The target, a bacterial molybdopterin synthase sulfur carrier subunit: MKLRVLLFAQCSDIVGSRKVDLDLPDGSTVQDLMDHFSAKYPPMKKLDRSIMLSVNQEYVEREQLLKDGDEVAVITPVSGG

The starting antibody Fv: VH: QVQLQESGPGLVKPSETLSLTCTVSGFSVENEELHWVRQAPGKGLEWLGVILDEDIALYNTPFTSRLTISVDTSKNQFSLKLSSVTAADTAVYYCARIDEEDGYHWGQGTLVTVSS VL: EIVLTQSPDFQSVTPKEKVTITCRASQSVGDNLHWYQQKPDQSPKLLIKHASTLESGIPSRFSGSGSGTDFTLTINSLEAEDAATYYCQQSEIYPLTFGQGTKLEIK

Modelled complex:
């Protein structure tokens, strides 16, 4: 399934982009998306507990299933160190 | 020379919508993390919310049903609307910008009184 | 949500003395804790960022220390102009939160 990922603050700096297109297996959760970014960009692991996630502008728990075409925002405070 | 200044009515009637505008200079409001904070008379600071993008805002839990923060890039402004106000919403309202290196840049604040 | 608890709520202090204000977080904020000074009828003014970094233009009598959950703001040799309310604020996790404030008065 194809997703659009929006990244803010330190997350965008770590990834090097504010927007990323991502393919994940069908049936993947929000947590699976986070695991993908943490594996590909190890510094993301330090932000894990600070990150809030929205799917199509609704804040969600990490267990929520993703659907093809979802827009996922990865949000952390700017003043994080 | 980052500057933020709040403007709007100083008096709002109960049950109506409180509407404030923050006019900024020294930066574009586009793609900036812009905050609203308030302080009731004699009380502490309360974070209301942040706008992260034209379409993405985050609100403090007590305000999720009443608060809207929005940006107007053509006027270089961002705004706050708080619906269904009561006397408990009487406060000084501050707008603020967060800089990763320097923390908040604060406006001067504007007092809004909710009274009949 | 991270609750910040300051101590004391109020303190009356003699000029030239050392003042210590503490801030305790309900969970770790790393070094993402900031200190503000607010004088009557003014907006808050940033003093210390990231636990211990003095903001430009702030007198060196102000210092901050701590990490994780326990933080301290210190004023070495208090001056009359330091009479104000002091707030800690965390930026580790949304919602951003402030301590309840510590009011300093001069004897």
């Amino acid at each position: 399934m194809k997703l659009r990922v929006l990244l803010f603050a330190q997350c965008s700096d770590i990834v090097g982009s504010r927007k990323v297109d991502l393919d994940l297996p069908d049936g993947s959760t929000v947590q699976d998306l986070m695991d993908h970014f943490s594996a590909k960009y190890p510094p993301m692991k330090k932000l894990d507990r600070s990150i809030m996630l929205s799917v199509n502008q609704e804040y969600v728990e990490r267990e929520q299933l993703l659907k093809d075409g979802d827009e996922v925002a990865v949000i952390t405070p700017v003043s994080g160190g | 020379q980052v500057q933020l200044q709040e403007s709007g009515p100083g008096l709002v009637k109960p049950s109506e919508t409180l509407s404030l505008t923050c006019t900024v200079s020294g930066f574009s409001v586009e793609n900036e993390e812009l905050h609203w904070v308030r302080q009731a008379p004699g009380k502490g600071l309360e974070w209301l919310g942040v706008i992260l993008d034209e379409d993405i805002a985050l609100y403090n839990t007590p305000f999720t049903s009443r608060l809207t923060i929005s940006v107007d890039t053509s006027k270089n402004q961002f705004s706050l609307k708080l619906s269904s106000v009561t006397a408990a919403d009487t406060a000084v309202y501050y707008c603020a910008r967060i800089d990763e290196e320097d923390g908040y840049h604060w406006g001067q604040g504007t007092l809004v009184t909710v009274s009949s | 949500e991270i609750v910040l608890t300051q101590s004391p709520d109020f303190q009356s202090v003699t000029p030239k003395e050392k003042v210590t204000i503490t801030c305790r977080a309900s969970q770790s904020v790393g070094d993402n804790l900031h200190w503000y000074q607010q004088k009557p009828d003014q907006s808050p003014k940033l003093l210390i960022k990231h636990a211990s970094t003095l903001e430009s233009g702030i007198p060196s009598r102000f210092s901050g220390s701590g990490s994780g959950t326990d933080f301290t703001l210190t004023i070495n040799s208090l001056e009359a102009e330091d009479a104000a309310t002091y707030y800690c604020q965390q930026s580790e996790i949304y919602p951003l939160t402030f301590g309840q404030g510590t009011k300093l008065e001069i004897k």

HC and LC mark the antibody's heavy and light chains, each numbered sequentially. The site includes a hydrophobic patch on the target's strands, F8, M52 and I75, covered by CDR-H2 and LC Y94. LC E92 forms a salt bridge with target R49 on a helix, and both chains meet the target's tail, P77 to G81. The structures and binding effects described here may be plausible, but all are computed rather than measured.

## Variant 1

The HC D53->F / HC D102->T / LC S91->R variant's predicted engagement with the target fades sharply. Beforehand, HC D53 rests on target F8, HC D102 has no stable contact, and LC S91 grazes the tail. A long arginine might crowd that tail, but no reliable pose emerges to show which mutation is responsible.

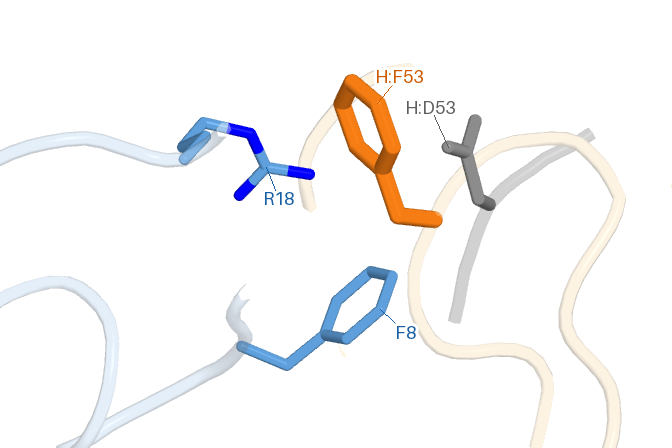
HC D53->F laid onto the earlier pose near target F8 and R18, with the old side chain gray, the new one orange and target residues blue. The close-ups each come from a single predicted structure, whose polar contacts are dashed; only those that persist from model to model count as bonds in the text.

## Variant 2

Under HC D53->F / HC I98->V, interaction is predicted to be favoured. HC F53 keeps target F8 and adds R18, which HC N31 releases, while HC V98 still meets target V78. HC E54 gains packing against target L6 and salt bridges to R4 and K19. An aromatic ring plausibly suits this patch better than a carboxylate, although the two mutations are not separated. This becomes the working design.

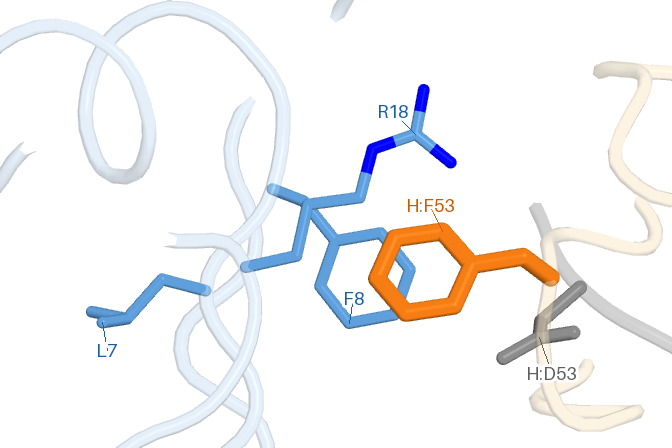
HC D53->F with target L7, F8 and R18.

## Variant 3

The expected effect of HC I56->V / LC S91->R on affinity is strongly detrimental. HC I56 had covered target L6, F8 and Q57, and LC S91 had touched target G81. Trimming one contact while adding bulk and charge at the other leaves no trustworthy pose.

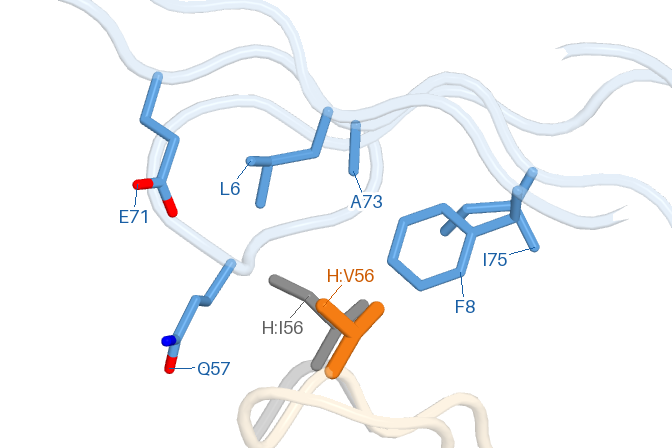
HC I56->V laid onto the earlier pose, with target L6, F8, Q57, E71, A73 and I75.

## Variant 4

With HC Y104->S / LC Q27->D, predicted affinity is about retained. Serine loses the tyrosine's packing and hydrogen bond to the backbone of target G81, which HC V98 now touches. The aspartate turns a glancing contact with target R49 into a salt bridge. Gain and loss may cancel, and neither mutation is kept.

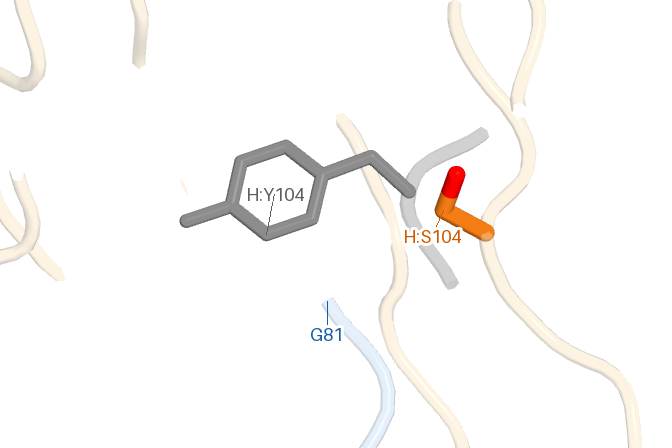
HC Y104->S with target G81.

## Variant 5

When HC D102->T / LC E55->Q / LC S91->R enters the working design, modelled binding declines steeply. Of the original residues, only LC S91 steadily touches the target, at G81. All three changes make the antibody more positive, but without a dependable structure the cause stays open.

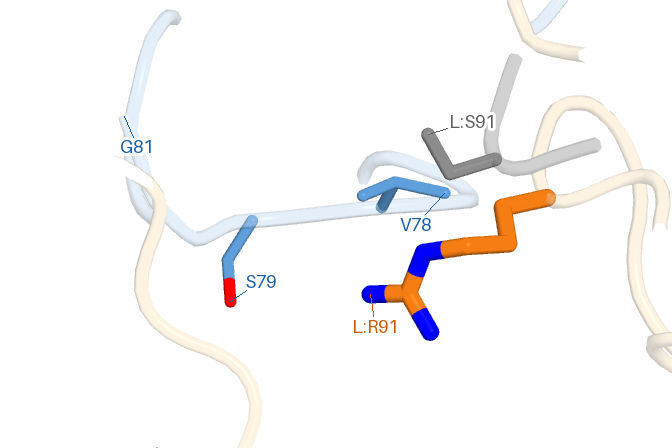
LC S91->R with target V78, S79 and G81.

## Variant 6

For LC S28->A / LC Y94->F, computed affinity is similar to the working design's. LC position 28 bonds to target R49 through its backbone, which alanine preserves. LC F94 keeps target M52, I75 and P77 and adds T76, suggesting that the ring matters more than the hydroxyl. The working design stands.

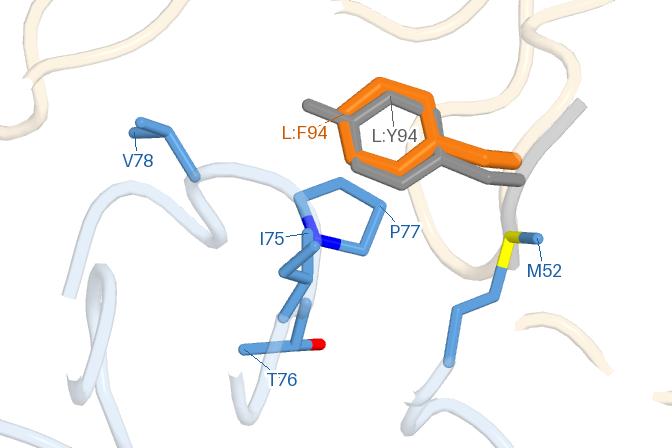
LC Y94->F with target M52 and I75 to V78.

## Variant 7

The HC E33->M / HC L52->F / HC G103->Y variant's engagement is predicted to fall greatly. HC E33 had rested on target V78, HC L52 on target F8 and I75, and HC G103 had skimmed target G80. Two new rings may overfill these spaces, though the complex cannot be placed with confidence.

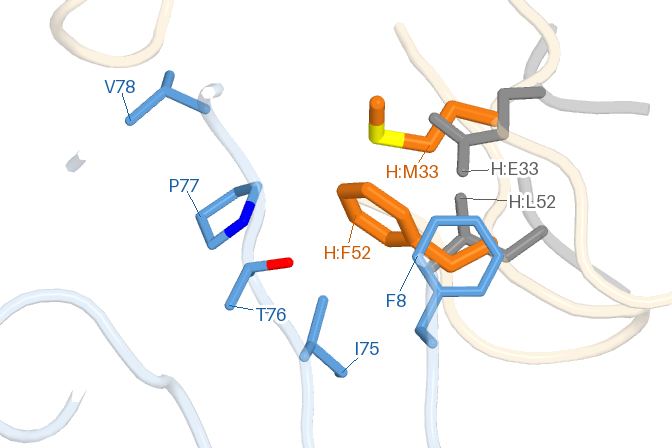
HC L52->F / HC E33->M with target F8 and I75 to V78.

## Variant 8

Under HC F53->I / HC E54->W / LC S91->F, interaction is expected to be heavily disfavoured. The mutations remove the ring against target F8 and R18 and the charge paired with R4 and K19, while adding bulk near G81. Any of these could explain why no clear pose appears.

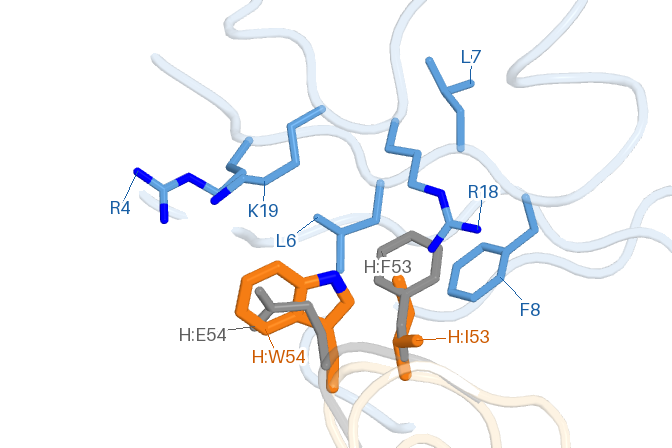
HC E54->W / HC F53->I with target R4, L6, L7, F8, R18 and K19.

## Variant 9

The predicted effect of HC F53->D / HC E100->G / LC E92->D on affinity is severely detrimental. The ring on target F8 and the side chain on V78 both disappear, and the shorter LC aspartate may struggle to reach target R49. The geometry is too uncertain to check this.

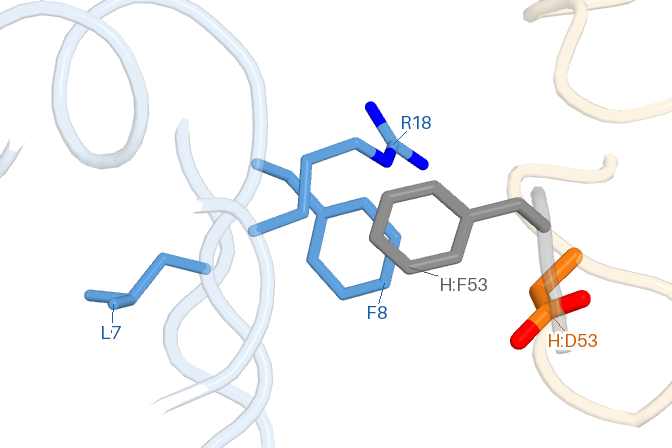
HC F53->D with target L7, F8 and R18.

## Variant 10

HC Y59->F / HC E100->H leaves computed affinity roughly unchanged. HC position 59 has no lasting contact either way. HC H100 keeps target V78 and adds A9 and a backbone hydrogen bond with G81, while LC K49 replaces HC Y104 in packing against that glycine. The extra contacts bring no evident benefit, and the pair is dropped.

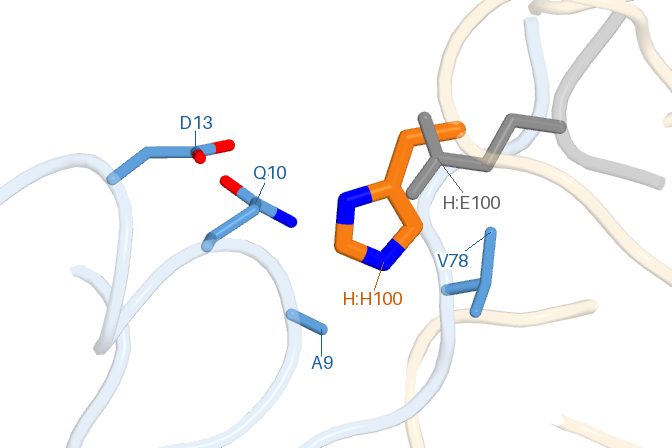
HC E100->H with target A9, Q10, D13 and V78.

## Variant 11

When LC S28->F / LC Y94->F is introduced, predicted binding holds steady. The backbone bond to target R49 survives even a bulky side chain at LC position 28. LC F94 stays on target I75 and P77, gaining T76 but losing M52. Neither mutation is carried forward.

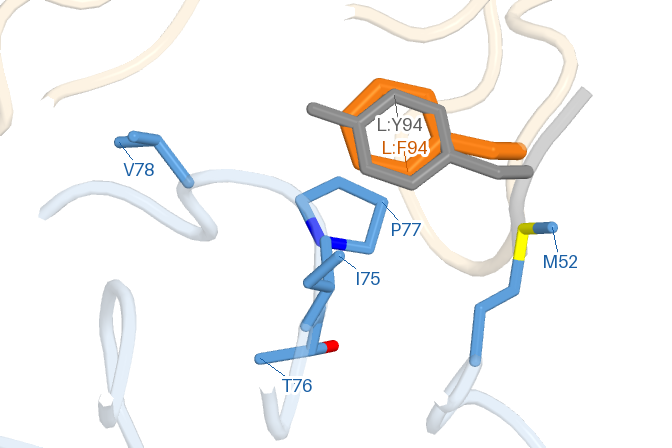
LC Y94->F with target M52 and I75 to V78.

## Variant 12

For HC E33->L / HC F53->G, modelled affinity is far lower. Leucine replaces the glutamate against target V78, while glycine removes the ring from target F8 and R18 and may loosen CDR-H2. No convincing pose remains.

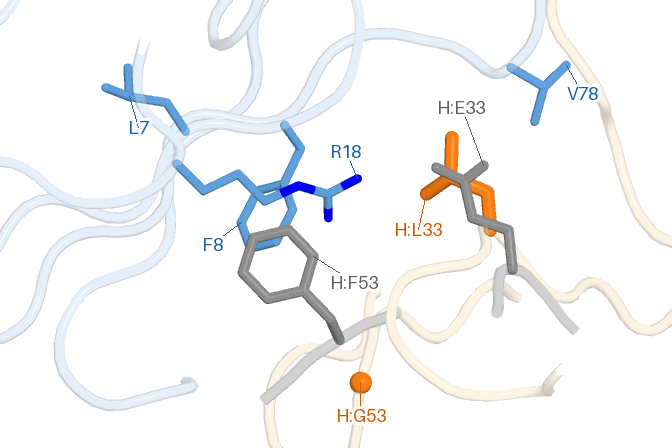
HC F53->G / HC E33->L with target L7, F8, R18 and V78.

## Variant 13

The HC F53->D / LC Y94->F variant's expected engagement weakens drastically, and its pose is unresolved. LC F94 is tolerated against target I75 and P77 in variants 6 and 11, so suspicion falls on returning a charge beside target F8. The starting design does accommodate that aspartate, however, so its surroundings probably matter too.

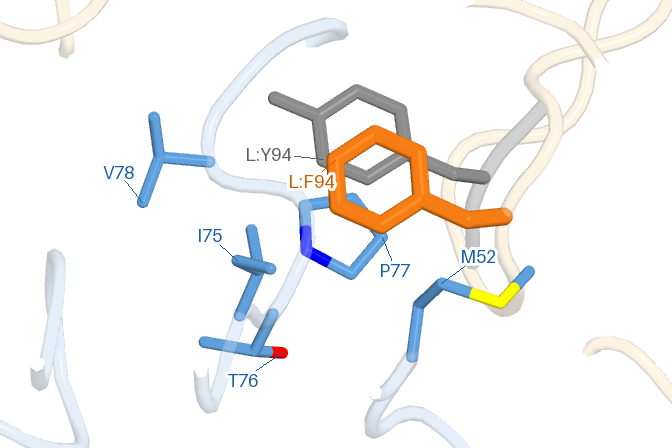
LC Y94->F with target M52 and I75 to V78.

## Variant 14

Under HC D55->N / HC I56->V / LC S91->R, interaction is predicted to be strongly favoured, making this the working design. HC V56 keeps target F8 and trades L6 and Q57 for I75. LC R91 brushes target P77 and V78, where serine had met G81. HC D102 gains a hydrogen bond to target S79, while HC E33, V98 and E100 all release target V78.

Only HC D55->N distinguishes this from variant 3, so it is decisive in this combination. Removing a negative charge beside HC E54 might settle the loop, but the contacts do not explain the rescue: aspartate and asparagine both merely graze target Q57.

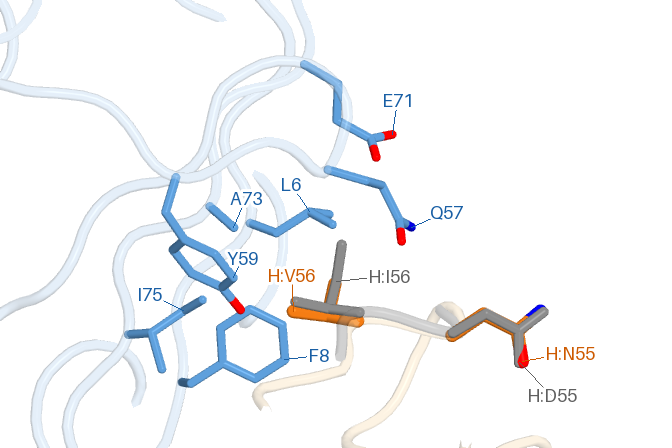
HC I56->V / HC D55->N with target L6, F8, Q57, Y59, E71, A73 and I75.

## Variant 15

The computed effect of HC F53->D / LC I93->D on affinity is highly detrimental. Carboxylates replace hydrophobic side chains that lay against target F8 and R18, and target S50, respectively. Stripping water from these charges is probably costly, though no dependable pose is available.

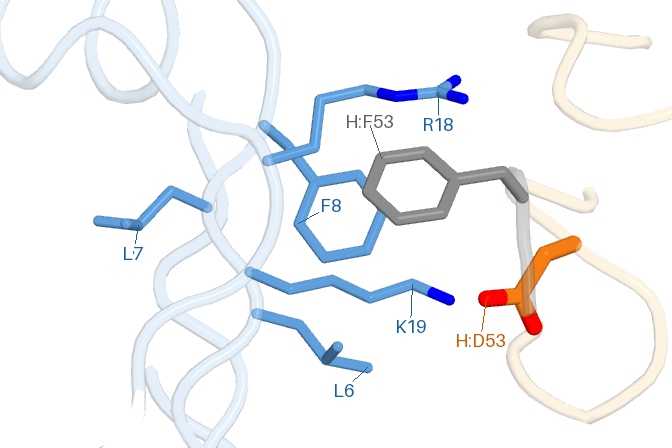
HC F53->D laid onto the earlier pose, with target L6, L7, F8, R18 and K19.

## Variant 16

With HC E33->D / HC E100->W, predicted affinity improves, and both mutations join the working design. Neither glutamate had a steady contact left. HC D33 also has none, and HC W100 only skims target S79. Elsewhere, HC F53 gains target K19 and HC D102 loses its bond to target S79. These small shifts do not clearly account for the gain.

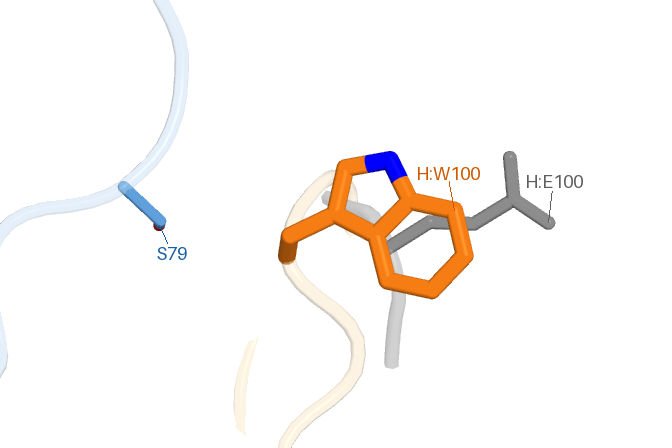
HC E100->W with target S79.

## Variant 17

When HC E54->V / LC R91->E is introduced, modelled binding declines sharply. HC V54 touches target L6 and F8 and bonds through its backbone to target Q57, but the salt bridge to K19 is gone. HC F53 also loses target K19, and HC V56 leaves target F8 and I75. LC E91 grazes the same residues as arginine did. Disrupted CDR-H2 contacts are a plausible cause, though the LC charge reversal may contribute.

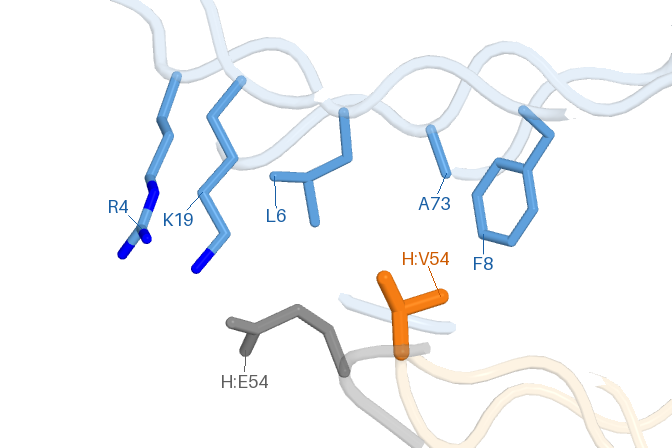
HC E54->V with target R4, L6, F8, K19 and A73.

## Variant 18

For HC V56->F / LC I93->V, expected affinity is far lower. HC F56 keeps target I75 but leaves F8 for S54, Q57 and Y59. HC F53 loses target R18 and K19, and HC E54 loses target L6. Since LC V93 still meets target S50, the likelier explanation is that the large ring displaces CDR-H2.

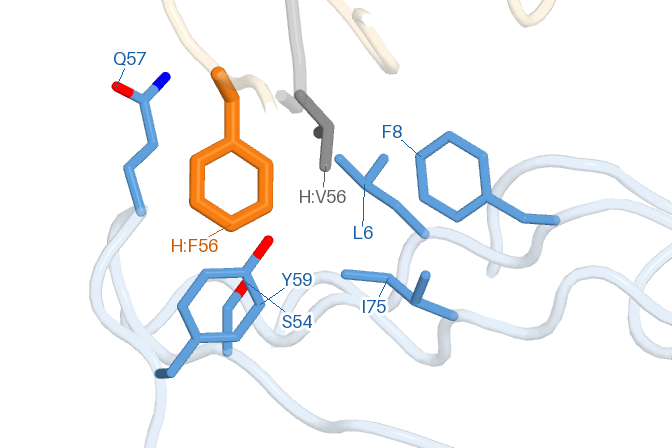
HC V56->F with target L6, F8, S54, Q57, Y59 and I75.

## The resulting design

The best design is variant 16, predicted to bind far better than the start: VH: QVQLQESGPGLVKPSETLSLTCTVSGFSVENEDLHWVRQAPGKGLEWLGVILFENVALYNTPFTSRLTISVDTSKNQFSLKLSSVTAADTAVYYCARVDWEDGYHWGQGTLVTVSS VL: EIVLTQSPDFQSVTPKEKVTITCRASQSVGDNLHWYQQKPDQSPKLLIKHASTLESGIPSRFSGSGSGTDFTLTINSLEAEDAATYYCQQREIYPLTFGQGTKLEIK

It carries HC E33->D / HC D53->F / HC D55->N / HC I56->V / HC I98->V / HC E100->W / LC S91->R, and its interface is modelled with confidence.

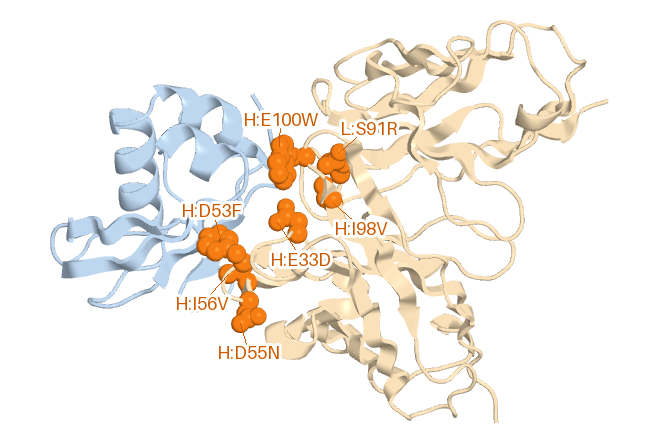
The final complex, with the target pale blue, the binder pale orange and side chains that differ from the start as orange spheres.

## What this target wants

The predictions favour a closely fitted CDR-H2: an aromatic at HC 53 against target L6, F8, R18 and K19, a glutamate at HC 54 paired with target K19, and a compact hydrophobic residue at HC 56 against target F8 and I75. HC L52 and L58 extend this hydrophobic cover, and the HC A57 backbone bonds to target Y59.

On the light chain, the favoured designs keep an acid at LC 92 for target R49, hydrophobic residues at LC 93 and 96 for target S50 and P77, and a ring at LC 94 over target I75 and P77. LC 28 works through its backbone and tolerates different side chains.

The predictions argue against losing the ring at HC 53 or the acid at HC 54, and against extra bulk at HC 52 or 56, although each of these comes with other mutations. They favour HC V56 and LC R91 only alongside the neutral HC N55, so those three are best treated as a set.